Editing a minibinder against D,D-heptose 1,7-bisphosphate phosphatase

The target was D,D-heptose 1,7-bisphosphate phosphatase from a Bacteroidota bacterium.

Target sequence: MSSKNWDIKKDIEQGDWSLFLDRDGVINRRIVDDYVKSWEDFEFLPGVLPSFPIFAKKFKHIFIVTNQQGVGKGLMTKEAVNTVHQKMKSHIEATGCKIDGIYFCPALAAEQNPCRKPNIGMAQQAKAEFPDVDFAKSIMVGDSPSDIEFGINAKMKTVFIGNRQLKLTPDAHFDHLIDFAKTL

Starting binder sequence: SLPSEEERRAVVARFEALVRESRAGRPPKGFSPAELSPEEQRFLERLAEVEIEAKSEEEFRAGLDRALQ

Modelled complex:
Amino acid sequence: MSSKNWDIKKDIEQGDWSLFLDRDGVINRRIVDDYVKSWEDFEFLPGVLPSFPIFAKKFKHIFIVTNQQGVGKGLMTKEAVNTVHQKMKSHIEATGCKIDGIYFCPALAAEQNPCRKPNIGMAQQAKAEFPDVDFAKSIMVGDSPSDIEFGINAKMKTVFIGNRQLKLTPDAHFDHLIDFAKTL
Amino acid sequence: SLPSEEERRAVVARFEALVRESRAGRPPKGFSPAELSPEEQRFLERLAEVEIEAKSEEEFRAGLDRALQ
Repeated sequence: MSSKNWDIKKDIEQGDWSLFLDRDGVINRRIVDDYVKSWEDFEFLPGVLPSFPIFAKKFKHIFIVTNQQGVGKGLMTKEAVNTVHQKMKSHIEATGCKIDGIYFCPALAAEQNPCRKPNIGMAQQAKAEFPDVDFAKSIMVGDSPSDIEFGINAKMKTVFIGNRQLKLTPDAHFDHLIDFAKTL
Repeated sequence: SLPSEEERRAVVARFEALVRESRAGRPPKGFSPAELSPEEQRFLERLAEVEIEAKSEEEFRAGLDRALQ
């Protein structure tokens, strides 16, 4: 019971809302104590791909924003991440849903880089490329505290996915991405 | 209400292709969002739940078959 006071459908009916999606744990399955380093490591979560046709009908812009400190740790290259993202994008777009931008932060957490969530550099990058983006008419969807804090810091609406205990209060909470999509 | 039997079969076929081609690492043939009626969209949402609940290929296939009933 997570969206009772927020009329999500009414808000996005205005037609100019943007969606920001985390990657790991929202789009693809997390790997325990490891990273997606190649396409062979990447697995779409159940129910994720069918959510995208719904998102395509409801959002003007759709972005993916992801922390990828495995690059900073030397576990994979930026080029390897780009290859994974190109293939991920191709699969999503085959559902009929355009992805406007995919942004990742390669920095180690200790570097305190402005691009690393919960800092909002990747949201700012999306807005610089798409100046019509209005963060007050944007939704951040994530499965971790840093995602919800990212959305709060950017003054977006926040949607939490999964069953992890969260001390922050998101604007809505669903077990699966498709459950969020069904509210639209 | 449910889409017609023909419409349900078409949605199931496109959904199954979406899931199976993606699992095989190939870009699936997708839906056009403008082509889905509200009834077909609700049906697609039910198929997504079948995918979430299935613990095996056998359960997934059985779930799709039941959705066609």

All structures and binding changes here were computed, not measured.

1. Relative to the starting design, the first parent, p.Leu18Trp was predicted to bind worse. In binder helix 1, Leu18 had rested against target Leu49, Pro50 and Thr95. Tryptophan kept these neighbours and also reached target Pro53, so the contacts did not explain the decline. Its bulky ring may have fitted less comfortably, and leucine stayed.

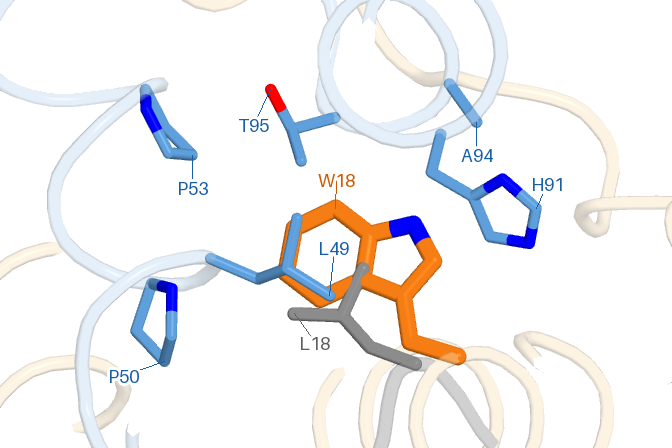
The p.Leu18Trp edit near target Leu49, Pro50, Pro53 and Thr95, with the old side chain gray, the new one orange and target residues blue. In every panel, a dashed line is a polar contact in that particular model; only those that persist from model to model count as bonds in the text.

2. The p.Glu45Tyr edit seemed to hurt predicted binding badly. Glu45, in binder helix 2, had lain against target Ile54 and Lys182, whereas the variant could not be placed reliably. A flexible acid probably suited the lysine's surroundings better than a neutral aromatic ring. The parent was kept.

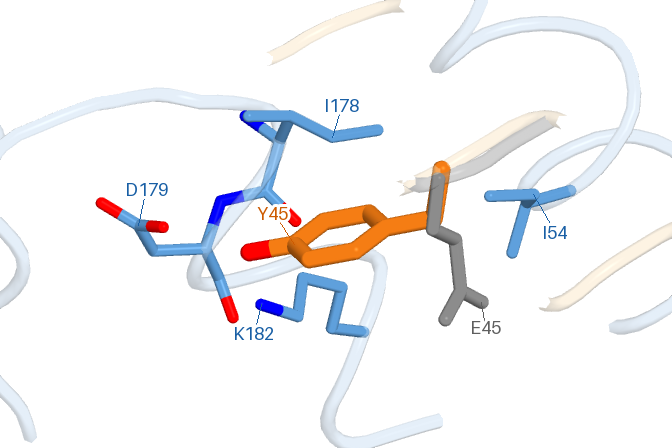
The p.Glu45Tyr variant laid onto the parent's pose, near target Ile54 and Lys182.

3. With p.Gln41His, binding was expected to fall far below the parent's. Gln41, in binder helix 2, had touched target Ile54 and hydrogen-bonded to Lys57. No dependable complex emerged with histidine, whose more rigid side chain may have been unable to reproduce that bond. The edit was dropped.

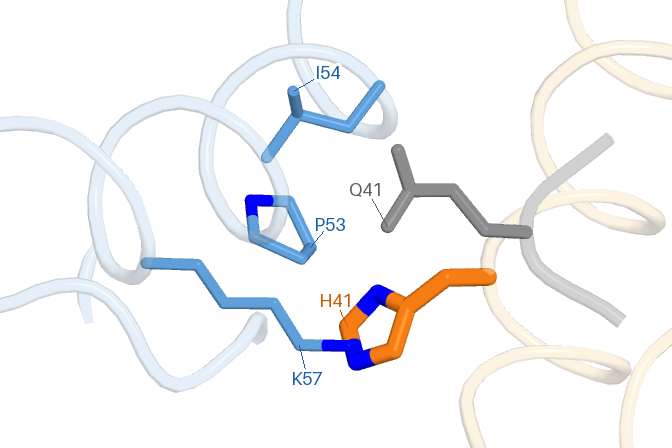
The p.Gln41His edit beside target Pro53, Ile54 and Lys57.

4. The p.Glu45Gly edit appeared highly detrimental to modelled binding. It removed the side chain that had met target Ile54 and Lys182, and the binder's placement became uncertain. Glycine also tends to loosen helices, but tyrosine's similar result suggested that glutamate itself was useful here. Glu45 remained.

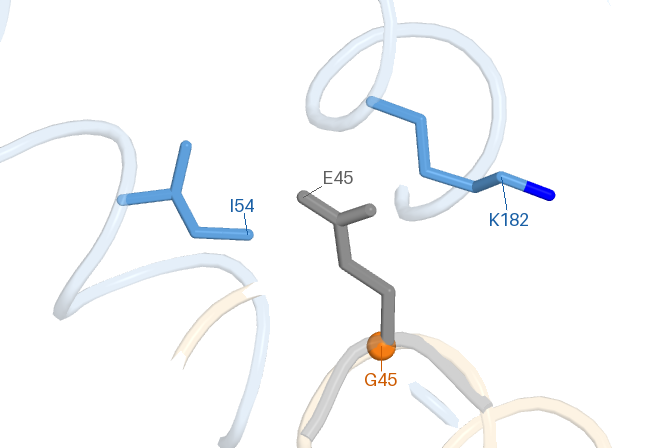
The p.Glu45Gly variant laid onto the parent's pose, beside target Ile54 and Lys182.

5. The variant carrying p.Phe15Leu and p.Ile52Phe was predicted to bind far less strongly than the parent. Phe15 in binder helix 1 had covered target Pro50, while Ile52 in helix 2 had fitted against target Pro46, Gly47 and His176. Both replacements were hydrophobic, yet no convincing pose remained, suggesting that shape mattered at one or both sites. Neither was kept.

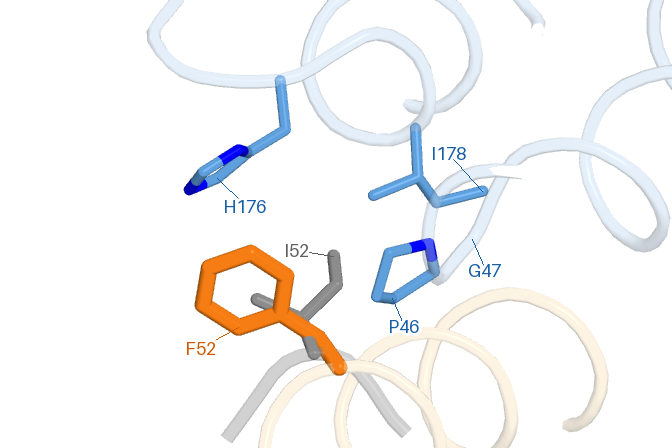
The p.Ile52Phe edit near target Pro46, Gly47 and His176.

6. Relative to the parent, p.Val12Ala with p.Glu49Arg was predicted to bind better. Position 12, in binder helix 1, made no lasting target contact with either side chain. In helix 2, the charge reversal at position 49 exchanged a salt bridge to target Lys182 for one to target Asp179. That exchange was a plausible cause, although this step did not separate the edits. Both entered the new parent.

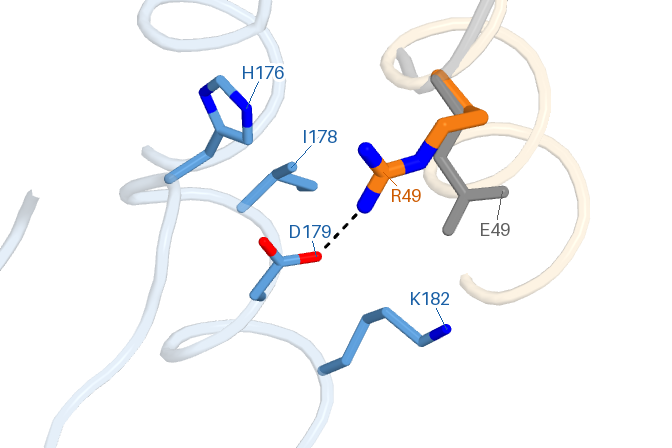
The p.Glu49Arg edit near target Asp179 and Lys182.

7. Together, p.Leu18Ser and p.Ala34Met seemed to hurt computed binding severely. Binder Leu18 had leaned on target Thr95, while Ala34, in the binder's loop, had no steady partner. The variant lacked a trustworthy pose. Trading leucine for small, polar serine may have cost hydrophobic packing, but methionine could also have contributed. Both edits were discarded.

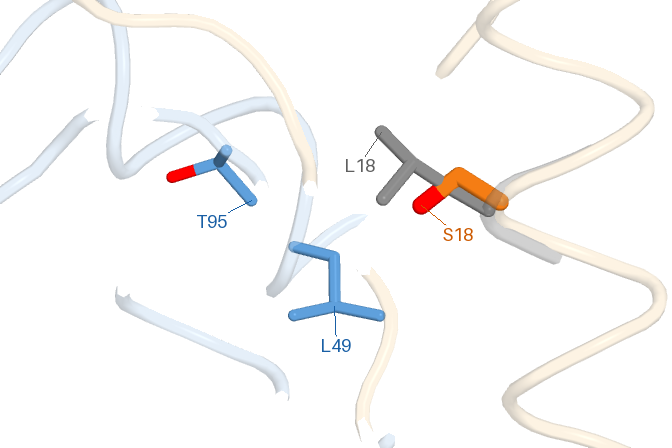
The p.Leu18Ser edit, with the variant laid onto the parent's pose, near target Leu49 and Thr95.

8. With p.Arg26Trp and p.Glu51Gln, binding was expected to decrease sharply. The backbone of binder loop residue Arg26 had hydrogen-bonded to target His91. Glu51, in helix 2, had touched target Pro46 and bonded to the backbone of Gly47. The variant's position was unresolved. Neutral glutamine may have accepted that bond less well than glutamate, though its effect was not isolated. The parent stood.

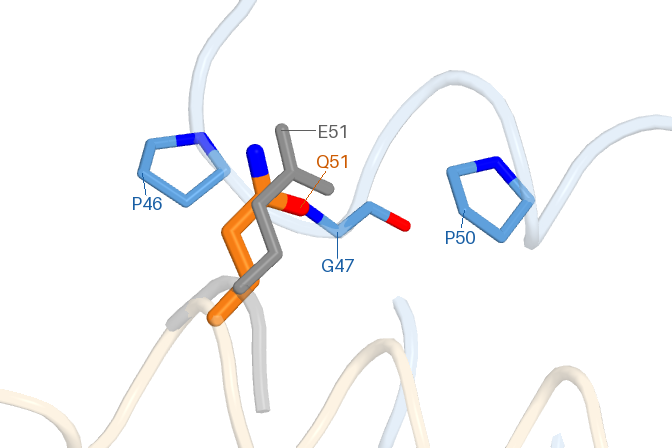
The p.Glu51Gln edit beside target Pro46, Gly47 and Pro50.

9. The pair p.Arg26Asp and p.Gln41Glu appeared highly beneficial to predicted binding. Binder Gln41 had rested on target Ile54, whereas Glu41 lay along target Lys57 and formed a salt bridge with it. In the loop, Asp26 only grazed target His91, losing the earlier backbone bond, and binder Leu18 gained contact with target Ala94. Pairing an acid with the lysine was a reasonable explanation, but neither edit was tested alone. Both were carried forward.

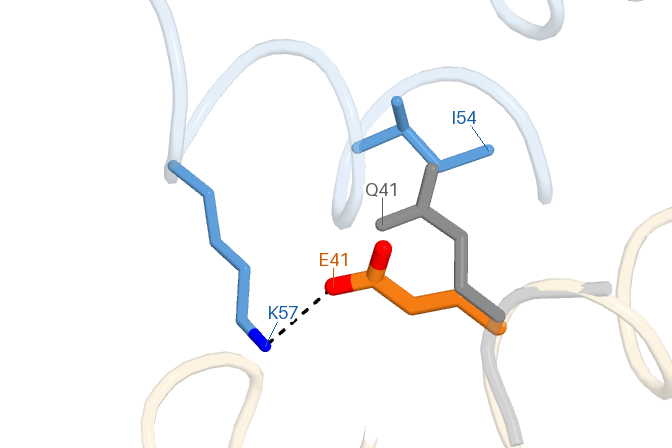
The p.Gln41Glu edit beside target Ile54 and Lys57.

10. The p.Arg49Glu variant was predicted to bind much less strongly than the parent. Its salt bridge moved from target Asp179 back to Lys182. Elsewhere, binder Ala24 lost its backbone hydrogen bonds to target Trp39 and His91, and binder Glu41 shifted its packing from target Lys57 to Ile54. This reversal isolated position 49: arginine was favored despite the like charge of nearby Lys182, perhaps because pairing with Asp179 seated the whole binder better. Arg49 stayed.

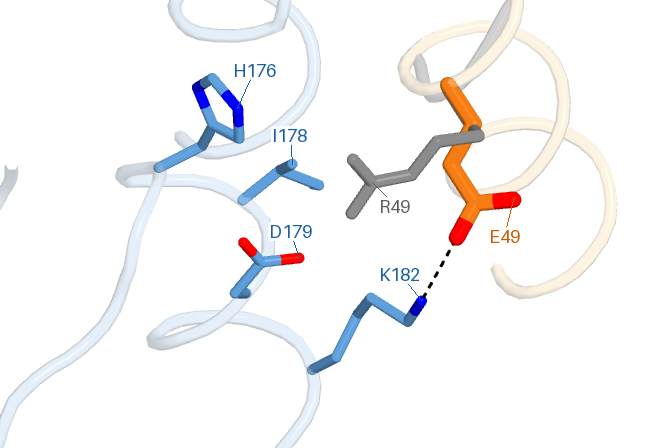
The p.Arg49Glu edit near target Asp179 and Lys182.

11. Relative to the parent, p.Gly30Phe with p.Phe31Thr was predicted to bind far worse. Both binder loop residues had hydrogen-bonded, backbone to backbone, with target Ala94, and Phe31 had nestled against target Pro53 and Thr95. Afterwards, Phe30 merely brushed target Glu93 and Ala94, and Thr31 had no stable contact. The pose shifted, with the backbones of binder Arg23 and Ala24 releasing target Trp39, and Ala24 also releasing His91. Glycine's flexibility, the ring at position 31, or both may have supported the loop. The parent was retained.

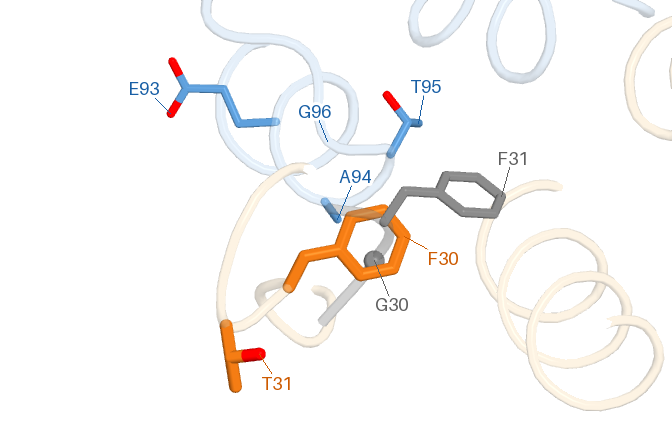
The p.Gly30Phe and p.Phe31Thr edits, with the old binder laid onto the new pose, near target Glu93, Ala94 and Thr95.

12. Combining p.Ala24Ser and p.Asp26Phe seemed to hurt modelled binding greatly. In the binder's loop, Ser24 lacked alanine's backbone bonds to target Trp39 and His91, while Phe26 skimmed His91 just as aspartate had. Binder Arg23 also lost its bond to Trp39, and binder Leu18 left target Ala94. Either side chain could have disturbed these contacts by changing the loop's preferred shape. Neither edit was adopted.

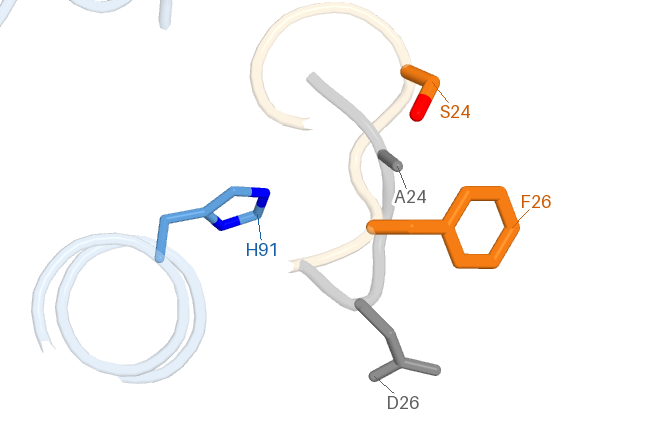
The p.Ala24Ser and p.Asp26Phe edits near target His91.

13. With p.Leu18Ala, binding was expected to drop steeply. Binder Leu18 had pressed against target Ala94, but alanine only just reached target Leu49. The backbone bonds from binder Arg23 to target Trp39, and from Ala24 to Trp39 and His91, disappeared too. Taken with the tryptophan result, this suggested that leucine's intermediate size suited the site and helped support the neighbouring loop. Leu18 was kept.

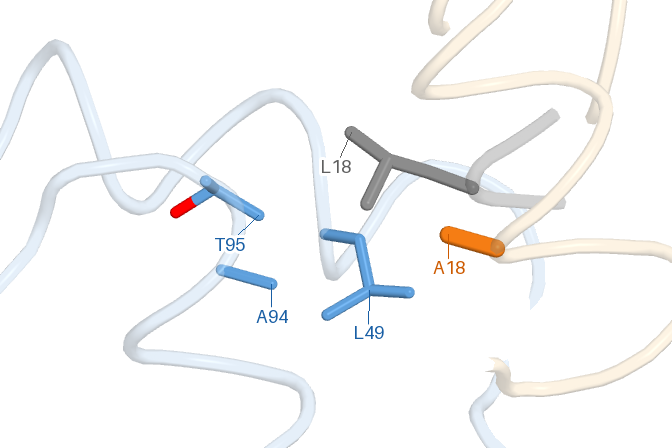
The p.Leu18Ala edit near target Leu49, Ala94 and Thr95.

14. The pair p.Ala48Val and p.Glu51Gln appeared strongly detrimental to computed binding. In binder helix 2, Ala48 had sat against target Pro50 and Ile178, while Glu51 had engaged target Pro46 and the Gly47 backbone. No reliable arrangement was found for the variant. Branched valine may have crowded a tight space, although p.Glu51Gln, shared with step 8, was also a suspect. Both edits were set aside.

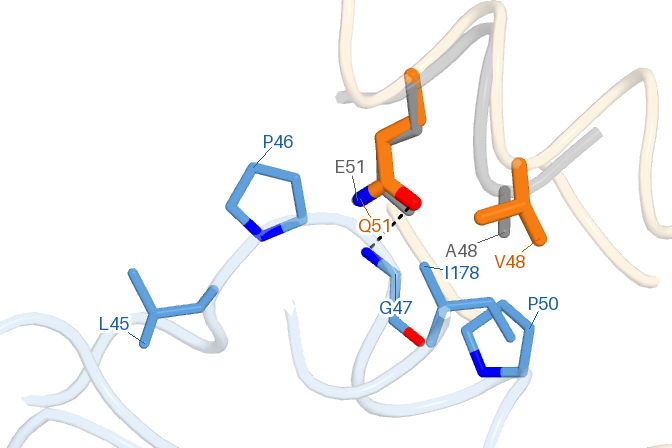
The p.Ala48Val and p.Glu51Gln edits near target Pro46, Gly47, Pro50 and Ile178.

15. The variant with p.Phe15Trp and p.Ala48Glu was predicted to bind far less strongly than the parent. Both original residues had touched target Pro50, with Ala48 also meeting Ile178. The binder now occupied a different site. Its Trp15 met target Pro114, Cys115, Gly121 and Gln125 and bonded to the Gly121 backbone, while its Glu48 met target Ala107 and bonded to the Leu108 backbone. Extra bulk or buried charge may have displaced it from the original patch. The parent was unchanged.

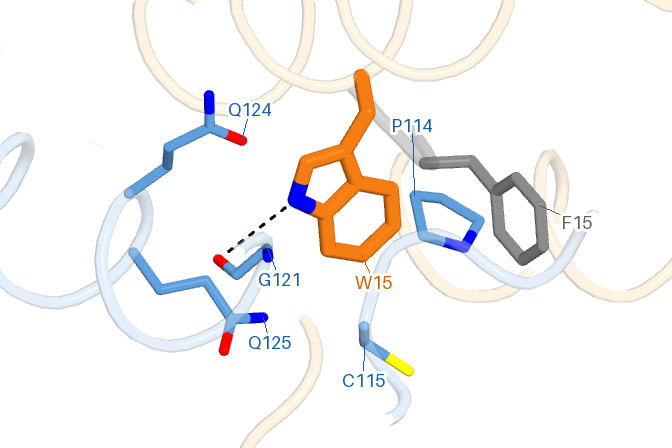
The p.Phe15Trp edit, with the old binder laid onto the new pose, near target Pro114, Cys115, Gly121 and Gln125.

16. Relative to the parent, p.Pro33Leu was predicted to bind better. In the binder's loop, Pro33 had touched target Pro53 and Gly96. Leucine kept the Pro53 contact and formed a hydrogen bond between its backbone and that of target Thr95. Binder Gly30 and Phe31 gave up their backbone bonds with target Ala94, and Phe31 left Thr95. Unlike proline, leucine has an amide hydrogen and a freer backbone, which may have made this rearrangement worthwhile. The edit was kept.

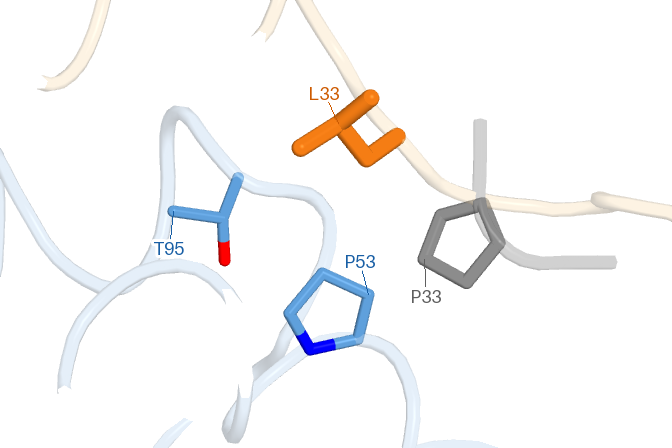
The p.Pro33Leu edit, with the old binder laid onto the new pose, beside target Pro53 and Thr95.

The best design combined p.Val12Ala, p.Arg26Asp, p.Pro33Leu, p.Gln41Glu and p.Glu49Arg. Its interface was modelled confidently, and it was predicted to bind far better than the starting design.

Final binder sequence: SLPSEEERRAVAARFEALVRESRAGDPPKGFSLAELSPEEERFLERLARVEIEAKSEEEFRAGLDRALQ

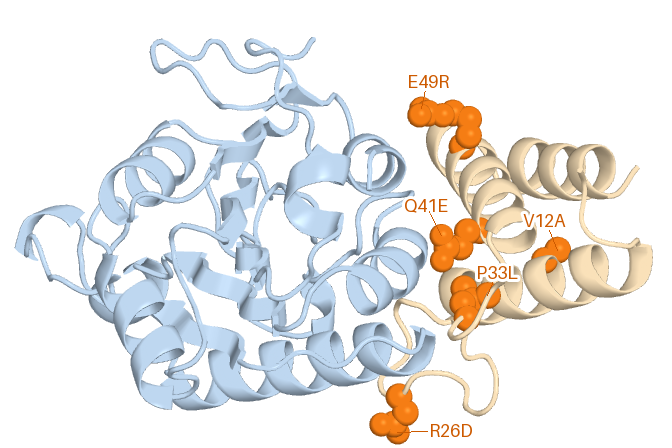
The whole final complex, with the target pale blue, the binder pale orange and side chains that differ from the start as orange spheres.

Against this target, the predictions favored a closely fitted hydrophobic centre: binder Phe15, Leu44 and small Ala48 around target Pro50, binder Ile52 against target Pro46, Gly47 and His176, and medium-sized binder Leu18 beside target Ala94 and Thr95. Around it they favored well-placed charges, most clearly binder Arg49 facing target Asp179. Glutamates at binder positions 41, 45 and 51 met target Lys57, Lys182 and the Gly47 backbone respectively, although the support for Glu41 and Glu51 came from paired edits.

In the binder's loop, the predictions favored leucine at position 33 and a backbone able to hydrogen-bond with target Trp39, His91 and Thr95. They disfavored shrinking or enlarging binder Leu18, histidine at 41, tyrosine or glycine at 45, and glutamate at 49. Larger residues at 48, aromatics at 26, and replacements of Phe15, Ala24, Gly30, Phe31 or Ile52 also fared poorly in the predictions, but only in pairs, so their individual costs remained uncertain.